Antibody Fv substitutions against a DUF4258 domain-containing protein

The target was a DUF4258 domain-containing protein: MLTETIVDRFNREIRFTRERWDYIVSKRPIMSEYKNQFIDTIKEPELIKTSVYDPEVVLYYKHFKNILGGKYMVTVIKMNTDRFVLTGYISDRIKEGDVIWRKD

The starting Fv, numbered sequentially along each chain: VH: QVQLVQSGAEVKKPGSSVKVSCKASGYSFTGSIMNWVRQAPGQGLEWMGRIKPDDGDTDYNGKFKGRVTITADKSTSTAYMELSSLRSEDTAVYYCARLRLAIEAIAYWGQGTLVTVSS VL: DIVMTQTPLSLPVTPGEPASISCRSSKSLLKSRDMTALYWYLQKPGQSPQLLIYQVSNRHSGVPDRFSGSGSGTDFTLKISRVEAEDVGVYYCAQGLENPWTFGGGTKVEIK

Predicted complex (target, then binder):
């Protein structure tokens, strides 16, 4: 079984499979239109915050003017020893959590 | 909440071994990295090694090569550090400490276990 | 192994005054673009170490904003803008670029 990985801005390998993308799209069909922005958010995020619920879950944020007139792409990653995409969504909000990195 | 609870203090003779336990709770034990750090009385902190509980992969500080064995029991979420051929200079407080992978930092520390090596 | 050198070794302070602690590494701690593996810990009397600052300048959860970190490459600084009585203890810098992790020798902050 082939496993797709995306190397993020910090040279970390993030596992992101076709099956995981299909699951994300099945839950949020609009996401099918924005796979490039989803991947770009992992590669070049603008803000990374922790989850308030799980200290090893992080949210990568990037704003895109071409998503519904200007929304954030949010990529949710589990930072276990095997780093992987949990889910993703589009939002006009940035959730609570500690900032772990911010683009200047 | 992440908690690391260590076994109690021990008094040992030179030449013997000690095995310190560290029971983890709060989040995934097998998706994490457990470190061991010691502190001799009045001294600084010294990293001893770490284990990945998922596959048992270890890495040790070369200073302790051959004397330190770190293991993990997934069924009890417990890590162990065994130090053999004890010497008086091994008297220290021994900490387990979990690396928080989201920030790549040793962030969660056990309460420490005093091991005293004396004749 | 990467050598971490801290100064001063002892730092007596008056409550309400600033404090500054220097840390130097024997090699650059730059791990990747915009990420440097430099950390600060506080060990209060009778306690385990606690993480204060990760990756040079980010405060760990619950750390007051009077603590700030700065620096790059091999030279790093921890500042306490106004020392409080609860800030006493030994401060350690640490590197996590390479195993073994290595720590500075510590800076004892105490009320004079």
């Amino acid at each position: 079984m082939l496993t797709e990985t995306i190397v993020d801005r910090f040279n970390r390998e993030i596992r992101f499979t076709r099956e995981r993308w299909d699951y994300i799209v099945s839950k949020r069909p609009i996401m099918s239109e924005y796979k490039n922005q989803f991947i770009d958010t992992i590669k070049e995020p603008e803000l990374i915050k922790t989850s308030v619920y799980d200290p090893e879950v992080v949210l990568y944020y990037k704003h895109f003017k071409n998503i519904l007139g200007g929304k954030y792409m949010v990529t949710v990653i589990k930072m276990n020893t095997d780093r992987f995409v949990l889910t993703g969504y589009i939002s006009d909000r940035i959730k609570e959590g500690d900032v772990i990195w911010r683009k200047d | 909440q992440v908690q690391l609870v260590q076994s109690g203090a021990e008094v040992k003779k030179p030449g013997s071994s000690v095995k310190v336990s560290c029971k983890a709770s709060g989040y995934s034990f097998t998706g994490s990295i457990m470190n061991w750090v010691r502190q001799a009385p009045g001294q600084g902190l010294e990293w001893m090694g770490r284990i990945k509980p998922d596959d048992g992969d270890t890495d040790y500080n070369g200073k302790f090569k051959g004397r330190v064995t770190i293991t993990a029991d997934k069924s009890t979420s417990t890590a162990y550090m065994e130090l053999s051929s004890l010497r008086s200079e091994d008297t220290a407080v021994y900490y387990c400490a979990r690396l928080r992978l989201a920030i790549e930092a040793i962030a969660y520390w056990g309460q420490g276990t005093l091991v005293t090596v004396s004749s | 192994d990467i050598v971490m050198t801290q100064t001063p070794l002892s730092l007596p302070v008056t409550p309400g005054e600033p404090a500054s602690i220097s840390c130097r590494s024997s090699k650059s701690l730059l791990k990747s673009r915009d990420m440097t593996a430099l950390y600060w810990y506080l060990q209060k009397p009778g306690q385990s170490p606690q993480l204060l600052i990760y990756q040079v300048s980010n405060r760990h959860s619950g750390v007051p904003d009077r603590f700030s970190g700065s620096g790059s490459g091999t030279d790093f600084t921890l500042k306490i803008s106004r020392v409080e009585a609860e800030d006493v203890g030994v401060y350690y810098c640490a590197q996590g670029l390479e195993n073994p992790w290595t720590f500075g020798g510590g800076t004892k902050v105490e009320i004079k």

Every structure here was predicted, and every binding outcome came from scoring those modelled interfaces rather than from measurement.

Heavy-chain R98V was predicted to impair binding severely relative to the start. The arginine had only grazed target E56, yet the mutant could not be placed reliably. A long, positive side chain here may have supported the shape or charge of CDR-H3.

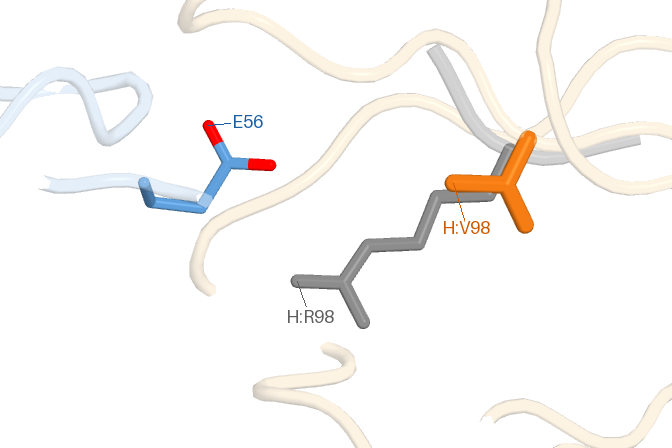
Heavy-chain R98V near target E56, with the old side chain gray, the new one orange and the target blue. Each close-up shows one of several predicted models, with close polar atoms joined by dashes; a bond that most other predictions lack is treated as absent in the text.

Light-chain D34M was inferior by the score. Methionine still lay against target W101 but gave up the salt bridge to target R9, suggesting that negative charge mattered at this CDR-L1 position. A new hydrogen bond from heavy-chain D54 to target T81 did not compensate.

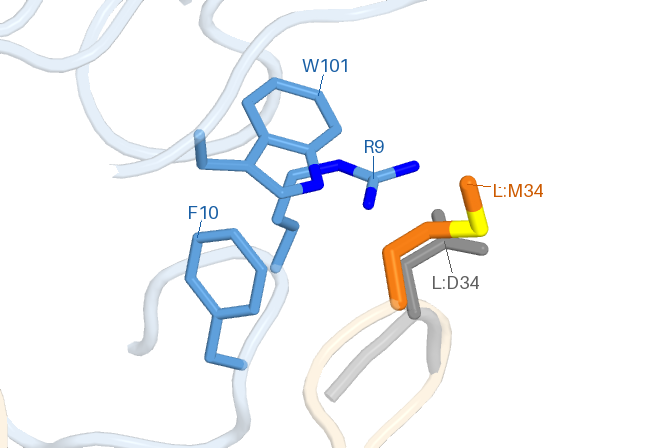
Light-chain D34M with target R9, F10 and W101.

Light-chain Y54F was predicted to improve binding and became the running best. Removing this framework residue's hydroxyl ended a hydrogen bond to the backbone of target V99, while the ring stayed against target I100. Perhaps that bond had not repaid the cost of drawing the hydroxyl out of water.

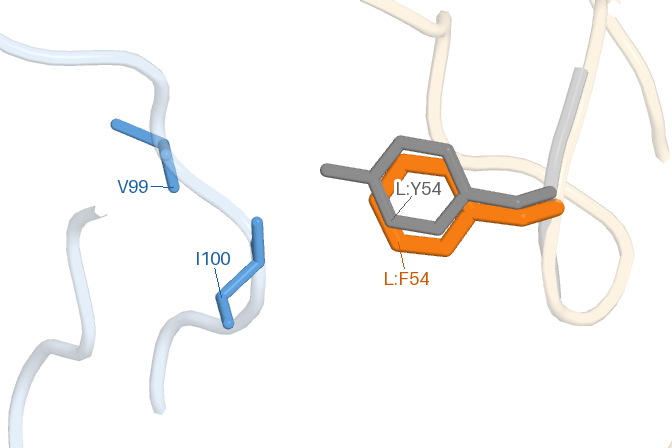
Light-chain Y54F beside target V99 and I100.

Light-chain N58T was superior by the score and was carried forward too. In CDR-L2, asparagine had scarcely reached target I100, whereas threonine rested against it. Its methyl group probably suited that hydrophobic neighbor better than an amide.

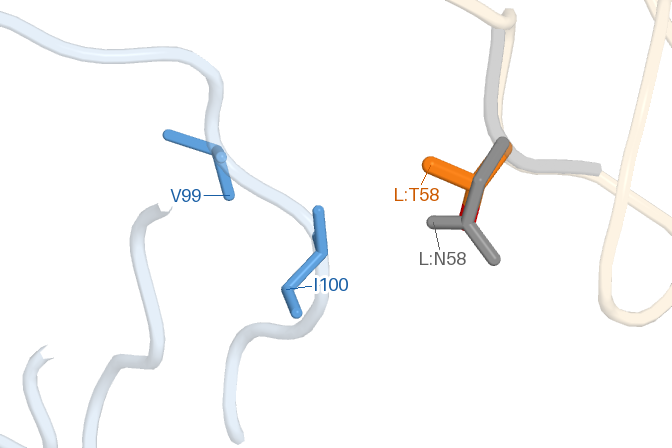
Light-chain N58T near target V99 and I100.

Heavy-chain S32Y left the score essentially unchanged and was not kept. The CDR-H1 serine had only brushed target T81, while tyrosine met target E56 and N80 and hydrogen-bonded to target K78. Extra contacts alone brought no predicted benefit.

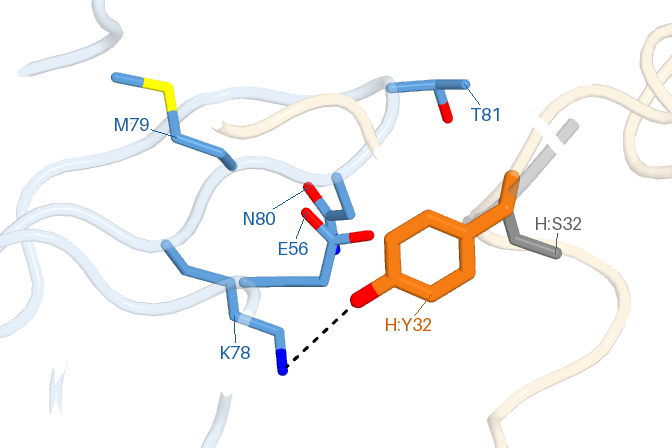
Heavy-chain S32Y among target E56, K78, N80 and T81.

Heavy-chain L101P/light-chain T58N was predicted to impair binding. Proline, lacking an amide hydrogen, lost leucine's backbone hydrogen bond to target E56 and its packing against target M79 and T81, retaining only N80. The light-chain reversion undid the earlier gain at target I100, so both substitutions may have contributed.

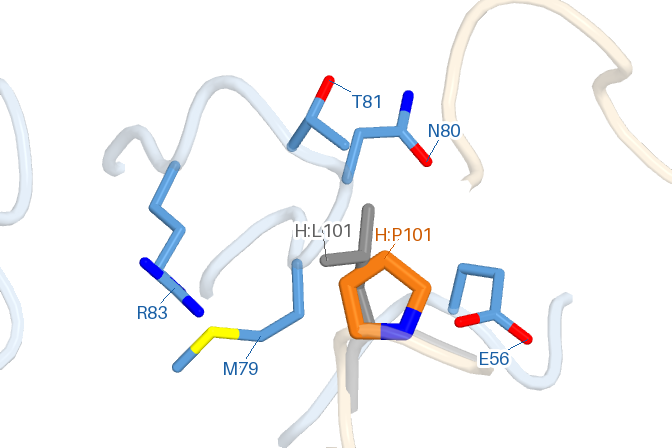
Heavy-chain L101P with target E56, M79, N80 and T81.

Heavy-chain A102H/light-chain T58W was far inferior by the score. Alanine had nestled against target E56 and M79, its backbone bonded to E56, and threonine had met target I100. No reliable complex emerged. Crowding was plausible, but either larger side chain could have caused it.

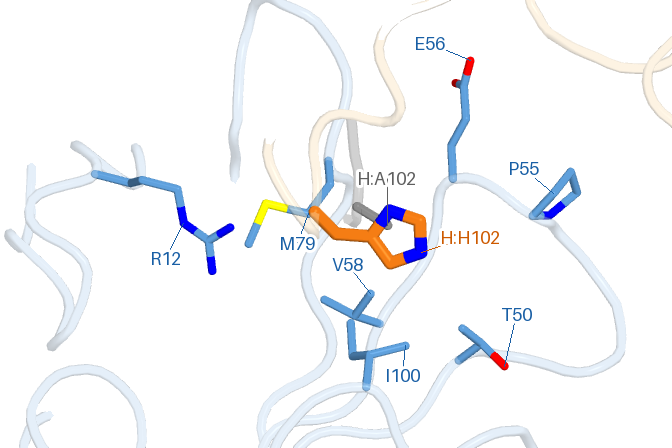
Heavy-chain A102H amid target R12, E56, V58 and M79.

A large predicted impairment of binding followed light-chain S32G. Serine had hydrogen-bonded to the backbone of target F10 and lain against F10 and N11, whereas glycine only skimmed N11. Losing this small polar anchor, perhaps with a looser CDR-L1, likely explained the decline.

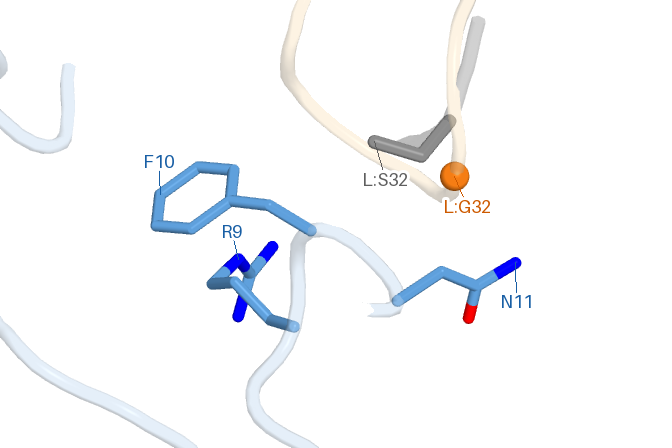
Light-chain S32G beside target R9, F10 and N11.

Heavy-chain D54M/Y108D scored far below the running best. Methionine lost aspartate's hydrogen bond to target T81, and position 108 lost its faint contact with target P55. Heavy-chain I33 also let go of target T81, and heavy-chain L101 of target E56 and M79. This suggested a wider shift that could not be assigned to either substitution.

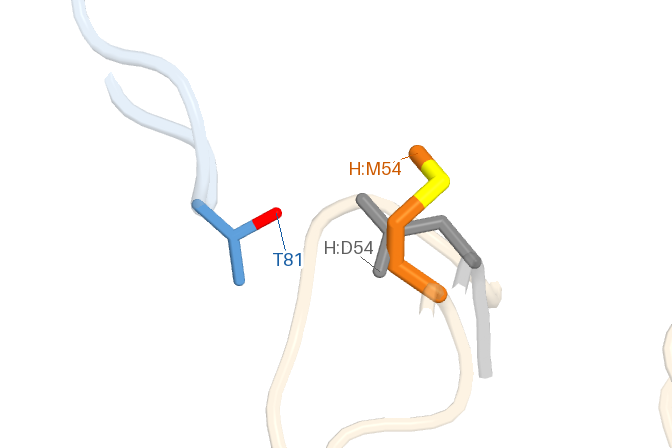
Heavy-chain D54M near target T81.

Heavy-chain L101N was predicted to impair binding greatly. Leucine had covered target M79, N80 and T81, and the mutant had no dependable placement. Asparagine is similar in size but polar, so this CDR-H3 position appeared to need hydrophobic packing.

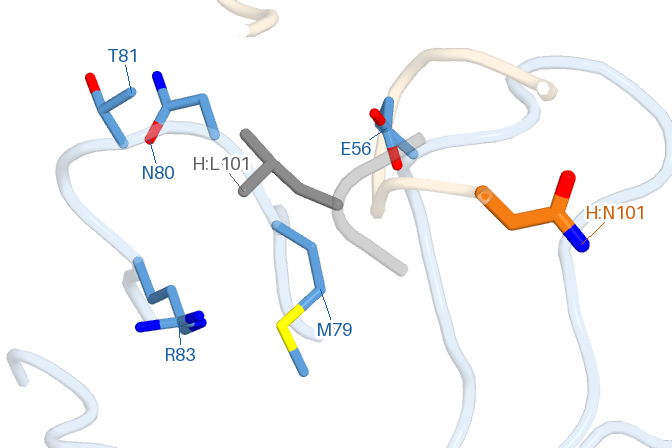
Heavy-chain L101N laid onto the earlier design's pose, with target E56, M79, N80 and T81.

By the score, heavy-chain I103H was far inferior. Histidine kept isoleucine's contact with target I100, but heavy-chain L101 and A102 lost their backbone hydrogen bonds to target E56. The ring may have displaced the neighboring stretch of CDR-H3.

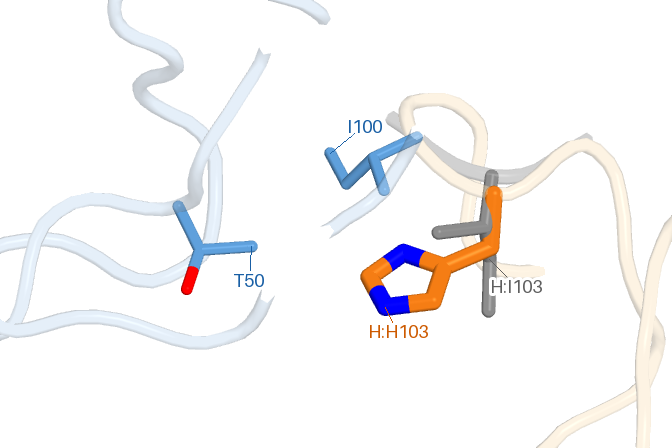
Heavy-chain I103H with target T50 and I100.

Heavy-chain I103Y was also predicted to impair binding severely. Again, contact with target I100 survived while the backbone bonds to target E56 disappeared. The same result from chemically different rings pointed to shape, with branched aliphatic isoleucine fitting better.

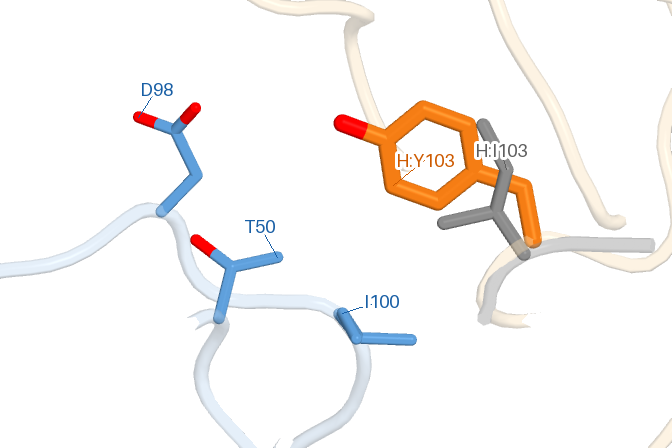
Heavy-chain I103Y with target T50, D98 and I100.

Heavy-chain R100W was inferior by the score. Tryptophan preserved arginine's packing and hydrogen bond at target P55 and also reached target T50. However, heavy-chain L101 left target M79, and both it and heavy-chain A102 lost their bonds to target E56, with A102 bonding to target R12 instead. The bulky ring seemed to reposition the loop.

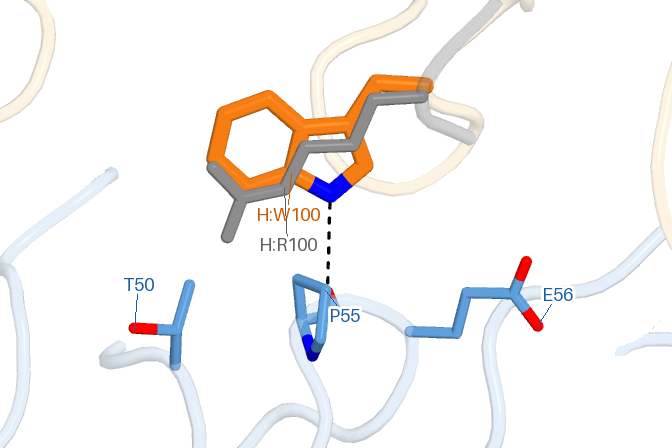
Heavy-chain R100W beside target T50, P55 and E56.

Heavy-chain S32G made no appreciable difference to predicted binding, and the running best stood. Glycine, like serine, hardly met target T81. Together with the tyrosine mutant, this suggested a tolerant position.

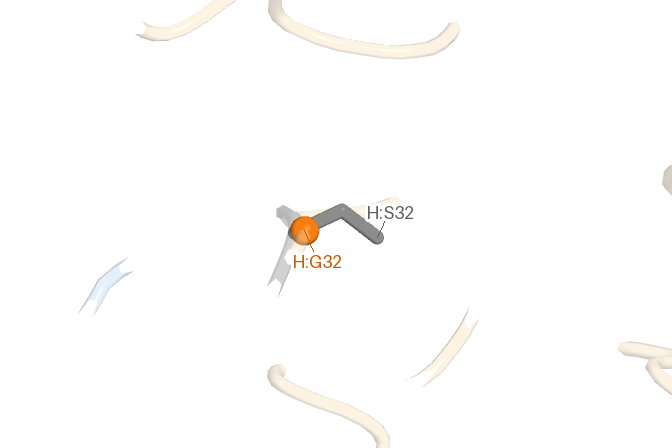
Heavy-chain S32G, with no target residue close enough to be drawn.

Heavy-chain G31H/S32N was predicted to impair binding. Histidine kept the backbone bond to target T81 and added packing against target N80, while asparagine hydrogen-bonded to target E56. Meanwhile, the CDR-H3 backbone lost its bonds to E56, and heavy-chain R100 its packing against target P55. Asparagine may have competed for E56, though it was not tested alone.

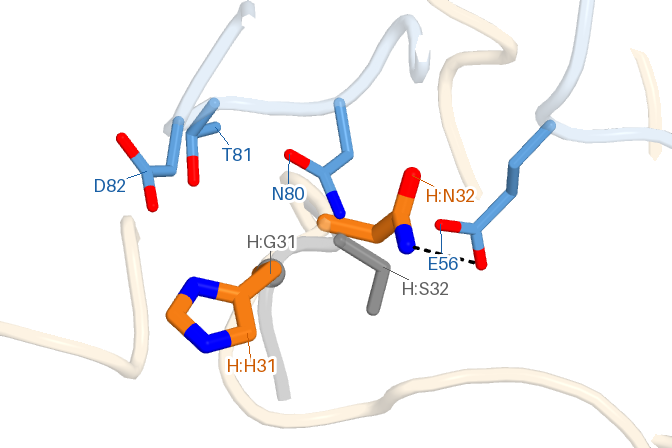
Heavy-chain G31H/S32N near target E56, N80, T81 and D82.

Heavy-chain R98K/L101I was superior by the score and became the running best. Lysine formed a salt bridge with target E56, where arginine had made no consistent contact. Isoleucine retained leucine's backbone bond to E56 and its packing against target M79, N80 and T81. The new charge pair was a plausible cause, but neither substitution was isolated.

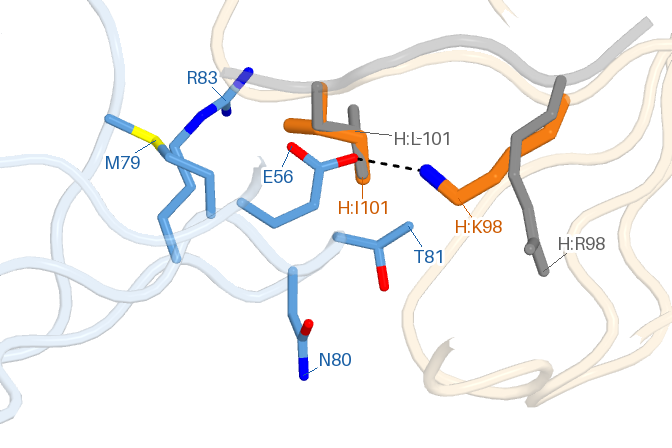
Heavy-chain R98K/L101I with target E56, M79, N80 and T81.

Binding was predicted to be greatly impaired by heavy-chain A102Y. Alanine had fitted against target M79 with its backbone bonded to target E56, and tyrosine gave no trustworthy complex. Consistent with the earlier histidine-containing mutant, the site seemed too tight for a ring.

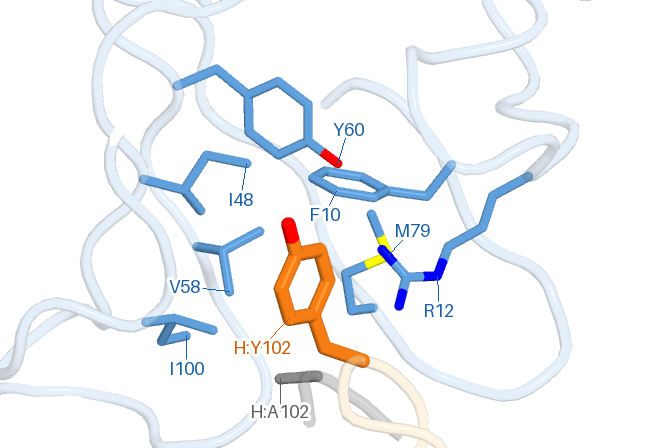
Heavy-chain A102Y amid target R12, V58, Y60 and M79.

Heavy-chain S32H/light-chain D34Y was inferior by the score. Histidine reached target E56 and N80. Tyrosine lay against target R9, F10 and W101 but replaced the R9 salt bridge with a hydrogen bond. Salt bridges from heavy-chain E104 to target R12 and light-chain R33 to target E44 also vanished. Lost charge pairing may have outweighed added packing, although the substitutions' effects were not separated.

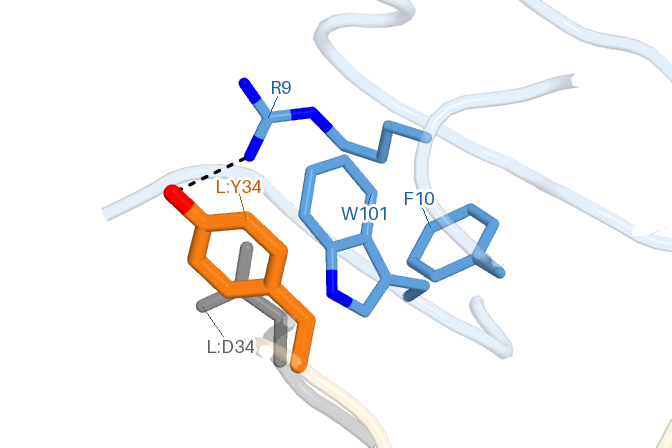
Light-chain D34Y beside target R9, F10 and W101.

The overall best design carried heavy-chain R98K/L101I and light-chain Y54F/N58T. It was far superior to the start by the score, and its interface was confidently predicted.

Its sequence: VH: QVQLVQSGAEVKKPGSSVKVSCKASGYSFTGSIMNWVRQAPGQGLEWMGRIKPDDGDTDYNGKFKGRVTITADKSTSTAYMELSSLRSEDTAVYYCAKLRIAIEAIAYWGQGTLVTVSS VL: DIVMTQTPLSLPVTPGEPASISCRSSKSLLKSRDMTALYWYLQKPGQSPQLLIFQVSTRHSGVPDRFSGSGSGTDFTLKISRVEAEDVGVYYCAQGLENPWTFGGGTKVEIK

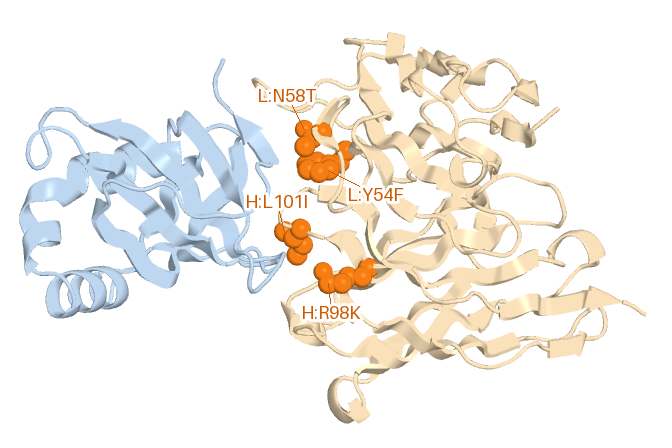
The whole final complex, with the target pale blue, the binder pale orange and side chains that differ from the start as orange spheres.

The predictions favored a CDR-H3 seated on target E56 through the backbone of heavy-chain positions 101 and 102; every mutant that lost either bond scored worse. The preferred heavy-chain side chains were a branched hydrophobe at 101 against target M79 to T81, small alanine at 102 and aliphatic isoleucine at 103 against target I100. Around them, heavy-chain K98 paired with target E56 and heavy-chain R100 held target P55. Heavy-chain E104, never varied, paired with target R12 and R83.

On the light chain, the predictions favored serine at 32 for the backbone of target F10, an acid at 34 for target R9 and phenylalanine at 54 against target I100. Threonine was preferred at light-chain 58, although its packing was no longer evident in the final complex. They disfavored rings at heavy-chain 100, 102 and 103, valine at heavy-chain 98, polar asparagine at heavy-chain 101, and extra packing gained at the expense of the E56 backbone bonds or existing salt bridges.